User: Which surface of the IPExxxVDY family protein from Dokdonia does this minibinder cover?

Target: MGTFKLVLEDDFGYDFTLIAIHGAIESYYLAYLLNKHLKLRLKRSRNDLIISHDVIAAEFPMYEYHNEKQYTTYHLFSNLTRIKKEPADNLSSLFKTETAIERRFFLEDLPRVDYLLKIREEGSGFAKTKTLKELNQIPQIITAYTVDIEELKTKENLIFE

Starting binder: NLEEEASGLSFEELMEKMEYFEERYPEIYQNENVSEEDVEKYMSEEDRKLFLLAREAYERYFQ

Modelled complex:
Amino acid sequence: MGTFKLVLEDDFGYDFTLIAIHGAIESYYLAYLLNKHLKLRLKRSRNDLIISHDVIAAEFPMYEYHNEKQYTTYHLFSNLTRIKKEPADNLSSLFKTETAIERRFFLEDLPRVDYLLKIREEGSGFAKTKTLKELNQIPQIITAYTVDIEELKTKENLIFE
Amino acid sequence: NLEEEASGLSFEELMEKMEYFEERYPEIYQNENVSEEDVEKYMSEEDRKLFLLAREAYERYFQ
Repeated sequence: MGTFKLVLEDDFGYDFTLIAIHGAIESYYLAYLLNKHLKLRLKRSRNDLIISHDVIAAEFPMYEYHNEKQYTTYHLFSNLTRIKKEPADNLSSLFKTETAIERRFFLEDLPRVDYLLKIREEGSGFAKTKTLKELNQIPQIITAYTVDIEELKTKENLIFE
Repeated sequence: NLEEEASGLSFEELMEKMEYFEERYPEIYQNENVSEEDVEKYMSEEDRKLFLLAREAYERYFQ
């Protein structure tokens, strides 16, 4: 019994709250609603989130806000994006058909979720509780709830800088 | 130009513009069957310019 529990690596990188948001509204309007109702200052990130699989990259629009006084960071991003799929070879271009549009999900485990809100905070989880309550009071949001990250098969996608 | 004008908006001015359009043209934000493009056709020329400006400011980055 020479060890005090070594829990350092089982929570490594996943010490954040993830909230799923259902709403059929544009991402810019959702960012506005969060800024208005939650008193945030979300702004469009200069770079979208990118999920690459081989040569195919899917880009997901993201808004971000860091509150330095509360040591809390918010990332709001789409769970769905659309990409154009190019023909795979030159013979396909000779028999050219219209470009296919494919849907890609940031979290494939949750194909019905419209947006994800990632909250990294120090301390008691006060921002999590407040945010969930206020999100569910916004009329344009159908529902919002926390996601159990341990059950996600694609959870490594949530580790971004 | 639109990008230059958008970069001149403060955060507070942008929030006020979005609030104006939310109140003036609620069908954009509350009716899934009505696109932004459809509502733009019914805006006055001045409101249309302001709407595009506000959207550009949110979609490209606050300066």

Reply: It covers a target helix bearing Y28, Y29, Y32, N35 and K36, along with the loops on either side. One loop includes A24 and E26, and the other carries the basic residues R41, K43, R44 and R46. All structures and binding outcomes here are computed from models, not measured.

User: Binder F11 rests against target N35 and R41. What does F11L do?

Reply: Predicted binding is weaker, so the starting design remains the current lead. Leucine touches target R41 and K43 but not N35, and binder E36 loses its hold on target Y28. A flat ring probably fits this spot better than a branched chain.

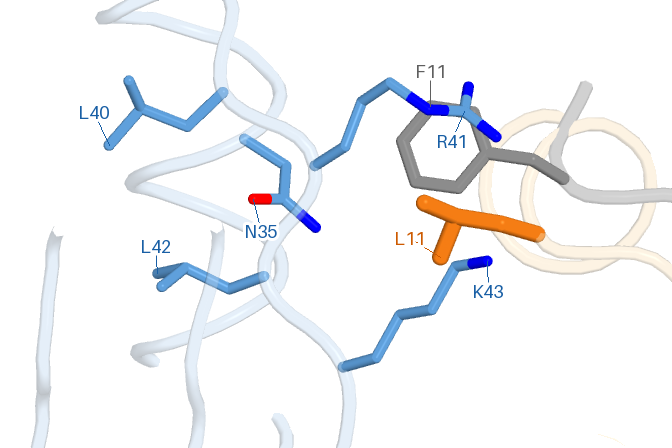
F11L near target N35, R41 and K43, with the old side chain gray, the new one orange and target residues blue. Dashes in these pictures mark polar contacts in a single prediction; the text counts only contacts that most of the models share.

User: Binder E22 hydrogen-bonds to target Y29 and Y32 and forms a salt bridge with K36. What about E22W?

Reply: Computed binding goes down. The mutant cannot be placed reliably, so its contacts are unknown. Tryptophan lacks the carboxylate that made those polar bonds, which may explain the loss.

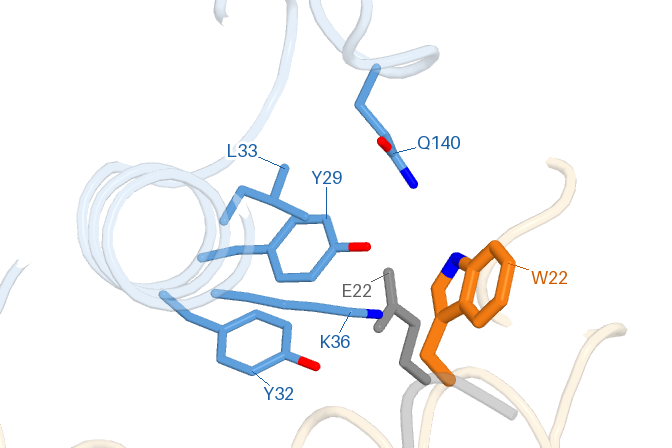
E22W laid onto the earlier pose, near target Y29, Y32 and K36.

User: Binder Y61, in the tail, touches target S45 and R46 and hydrogen-bonds to the R46 backbone. How does Y61P fare?

Reply: Predicted affinity is higher, and this mutant becomes the current lead. Proline only leans on target R46, so the contacts do not explain the gain. It may stiffen the tail in a useful shape.

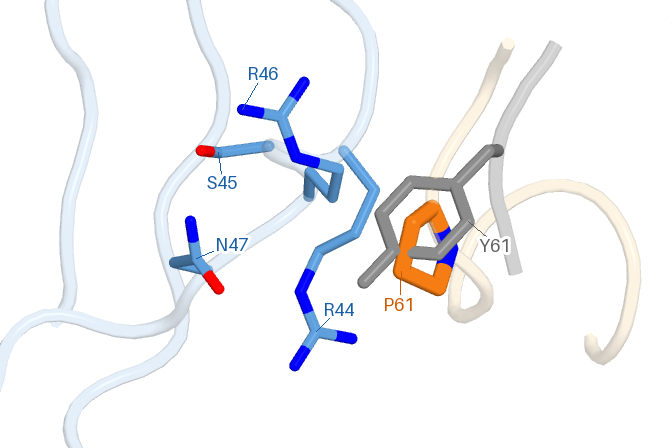
Y61P beside target R44, S45 and R46.

User: In a binder loop, E32 grazes target A24, while V34 has no lasting contact. What happens with E32G and V34I together?

Reply: Computed binding goes up, and both join Y61P in the current lead. Binder G32 and N33 form backbone-to-backbone hydrogen bonds with target E26 and A24, respectively, and binder I34 settles against target E26 and Y29. Glycine may let the loop approach while isoleucine anchors it, though their separate shares are unknown.

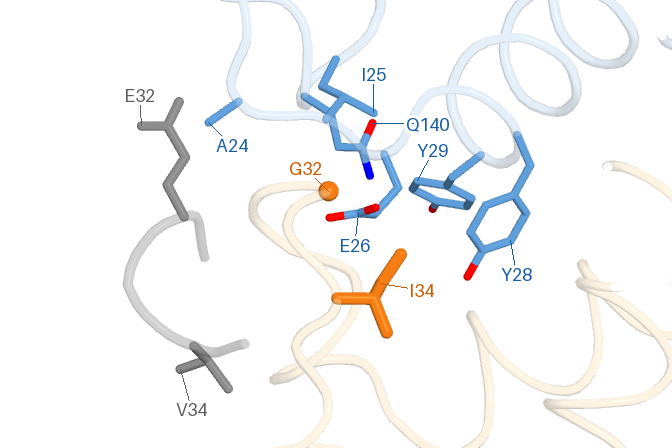
E32G and V34I near target A24, E26 and Y29, with the old binder laid onto the new pose.

User: Binder M15 lies along target Y32, N35 and K36. And M15F?

Reply: This mutant has lower predicted affinity. Phenylalanine touches the same residues, so the contacts offer no clear reason. Flexible methionine may follow the helix surface better.

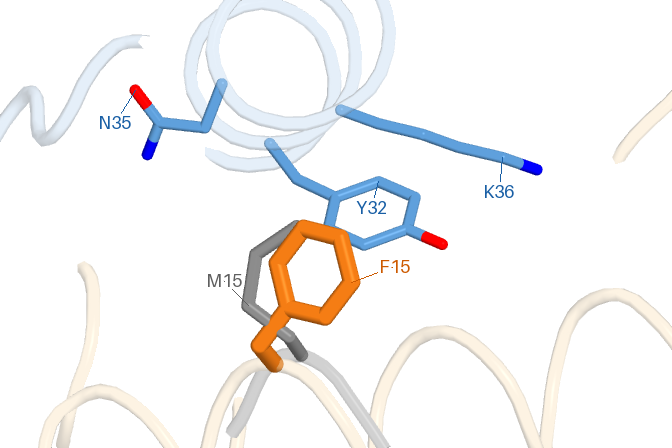
M15F beside target Y32, N35 and K36.

User: What about I34K, where the binder's isoleucine meets target E26 and Y29?

Reply: Predicted binding is weaker. Lysine finds no steady partner, not even the acidic target E26, and the loop's backbone bonds to target A24 and E26 disappear. Nonpolar packing here probably holds the loop in place.

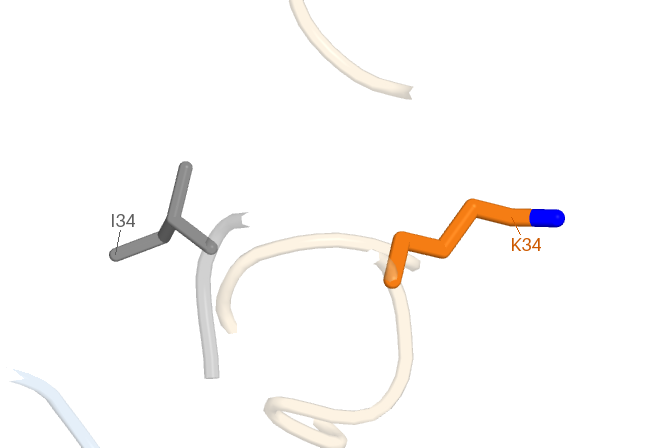
I34K, with the old binder laid onto the new pose.

User: How does F11H do at the binder's contact with target N35 and R41?

Reply: Computed binding is about the same, and the current lead keeps F11. Histidine retains both contacts, although binder N33 loses its bond to target A24. Another flat ring seems able to do the job.

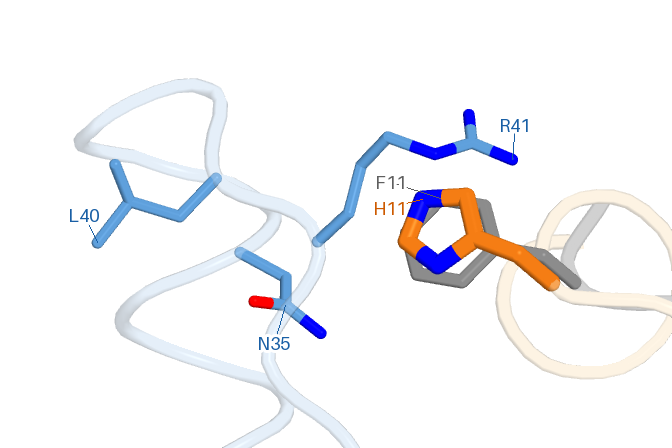
F11H beside target N35, L40 and R41.

User: Binder E22 bonds to target Y29, Y32 and K36, and binder Y58 sits against target Y28 and Y32. What comes of E22M with Y58V?

Reply: Predicted affinity is far lower. Methionine touches target Y28, Y29 and Y32 without the polar bonds, and valine reaches only Y28. Binder F11 and E12 also lose target R41. Lost polar bonds and a lost ring could both matter, and neither mutation can be blamed alone.

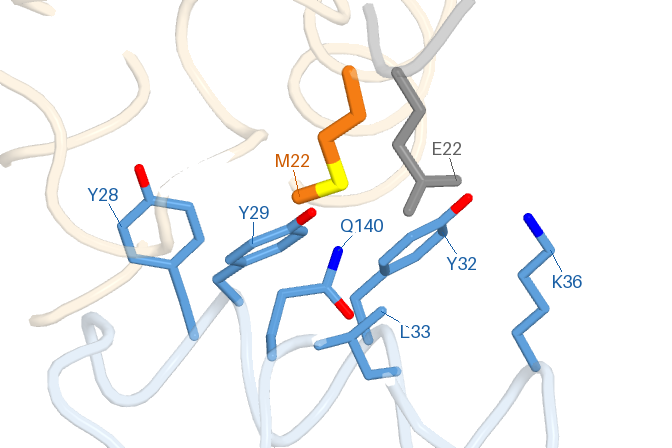
E22M near target Y28, Y29, Y32 and K36.

User: Binder F62 touches target K43 and bonds to R44, backbone to backbone. What if F62I is paired with Y58F, at the contact with target Y28 and Y32?

Reply: Predicted binding is essentially unchanged, and neither is carried forward. Binder F58 keeps both tyrosine contacts and adds target A31 and Y63, while binder I62 retains the K43 contact and the backbone bond. The hydroxyl at 58 and the ring at 62 seem dispensable, unless opposing effects cancel.

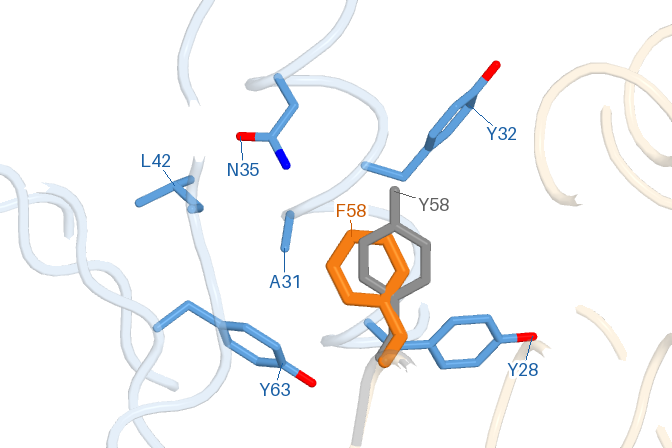
Y58F among target Y28, A31, Y32 and Y63.

User: Binder E12 makes a salt bridge with target R41. What does E12I do?

Reply: Computed binding goes down. Isoleucine makes no stable contact with the target, and the missing charge pair is the likely cost.

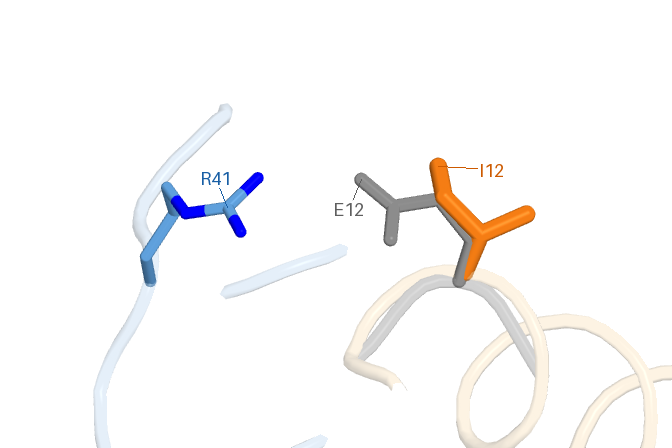
E12I near target R41.

User: And F11S, replacing the binder ring that lies on target N35 and R41?

Reply: Predicted binding is much weaker. Serine only brushes target R41 and K43, and binder M18 and N33 lose contacts with target Y28 and A24, respectively. Serine is probably too small to cover this patch.

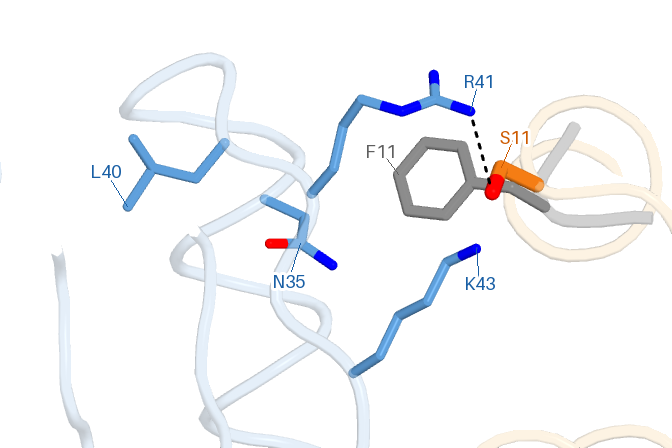
F11S near target N35, R41 and K43.

User: Binder F11 meets target N35 and R41, and binder P61 meets target R46. How do F11Q and P61F fare together?

Reply: Computed binding goes down sharply. Glutamine touches target R41 and hydrogen-bonds to its backbone but misses N35. Binder F61 still reaches target R46, yet neighboring F62 loses its backbone bond to target R44. Losing the ring at 11, loosening the tail, or both may be responsible.

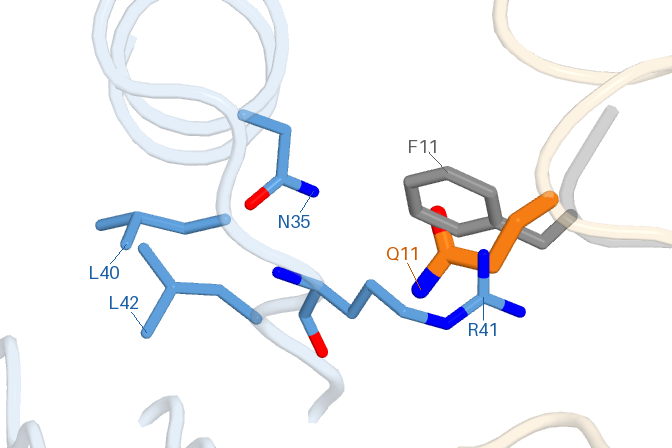
F11Q beside target N35, L40 and R41.

User: What does I34L do where the binder loop rests on target E26 and Y29?

Reply: Predicted affinity is lower. Leucine only skims target E26 and Y28, and the binder's backbone bonds to target A24, E26 and Q140 are lost. Together with I34K, this suggests that isoleucine's shape matters as well as its nonpolar character.

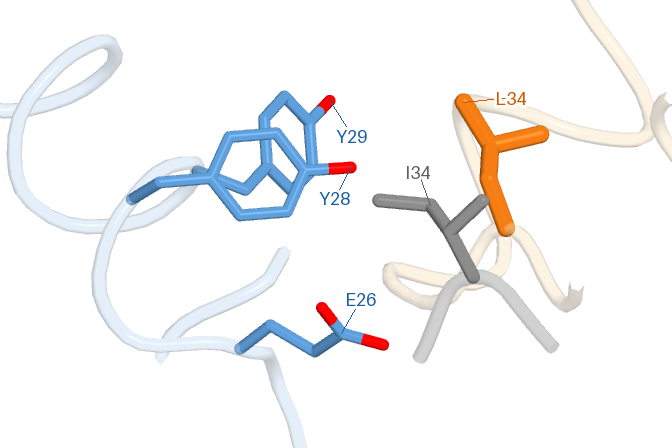
I34L near target E26, Y28 and Y29.

User: Binder E59 lies against target Y28, and its backbone hydrogen-bonds to target R44. What about E59W?

Reply: The mutant's predicted binding is far weaker. Tryptophan touches target Y28, Y32 and Y63, but the R44 bond goes, as do bonds to target A24 and Q140. Binder Y58 also loses target Y32, so the bulky ring may be displacing its neighbors.

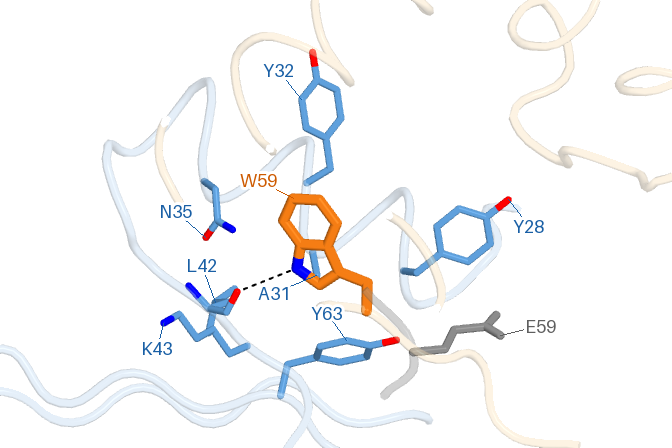
E59W among target Y28, Y32 and Y63.

User: How does E12F do at the binder's salt bridge with target R41?

Reply: It gives lower predicted affinity. The ring makes only glancing contact with R41. As with E12I, a nonpolar side chain seems a poor substitute for the charge.

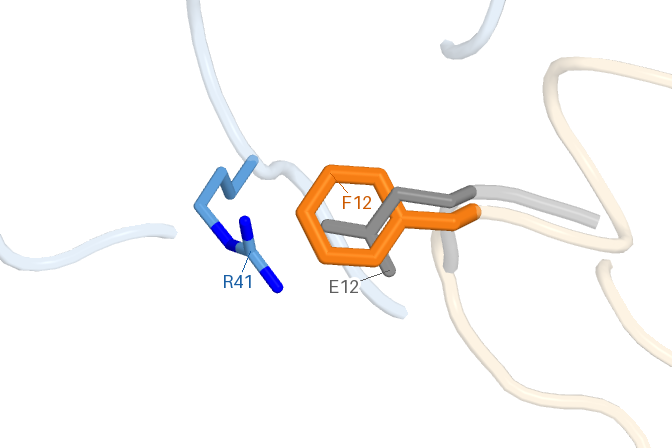
E12F near target R41.

User: The binder's Y29 touches the target's own Y29, and its backbone hydrogen-bonds to target Q140. What happens with Y29F?

Reply: Predicted binding is stronger, and Y29F enters the current lead. Both contacts persist, while target Y28 gains a contact with binder I34 and loses one with binder M18. The contacts give no clear explanation, though removing the hydroxyl may ease local packing.

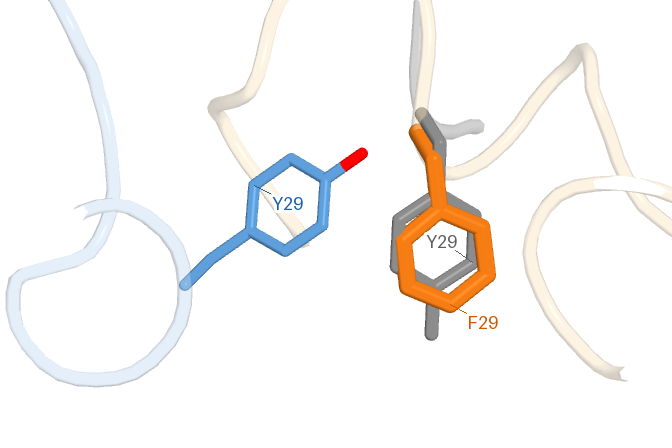
Binder Y29F beside target Y29.

User: And E59G, where the binder's glutamate meets target Y28 and its backbone bonds to target R44?

Reply: Computed binding goes down, so E59 stays. Glycine keeps the backbone bond but loses the packing against target Y28. That loss, perhaps with a less stable binder helix, is the likely reason.

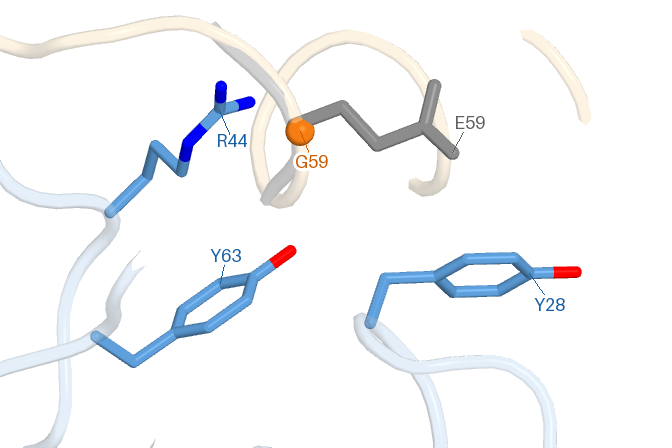
E59G near target Y28, R44 and Y63.

User: Which design comes out best, and what does this target want from a binder?

Reply: The best carries Y29F, E32G, V34I and Y61P, and its predicted binding is far stronger than that of the starting design.

Best binder: NLEEEASGLSFEELMEKMEYFEERYPEIFQNGNISEEDVEKYMSEEDRKLFLLAREAYERPFQ

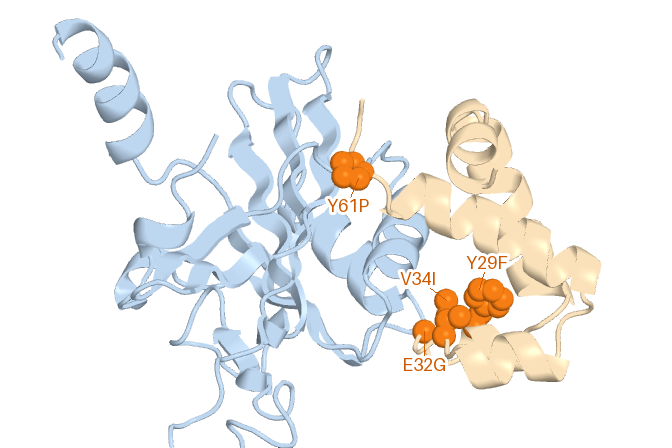
The whole final complex, with the target pale blue, the binder pale orange and side chains that differ from the start as orange spheres.

The predictions favor a binder that covers target Y28, Y29 and Y32 with well-fitted side chains and places acids opposite nearby basic residues. On the binder, that means methionine at 15, phenylalanine at 29, and glutamates at 12 and 22 to pair with target R41 and K36. Binder position 11 does best with a flat ring, phenylalanine or histidine, spanning target N35 and R41.

They also favor backbone bonds at the edges of the site. Binder G32 with I34 brings a loop onto target A24 and E26, while binder E59 and residue 62 hold target R44, with proline preferred at 61. Phenylalanine at 58 and isoleucine at 62 are tolerated together.

The binder changes to avoid, by these predictions, are nonpolar replacements for E12 or E22, leucine or serine at 11, phenylalanine at 15, lysine or leucine at 34, and tryptophan or glycine at 59.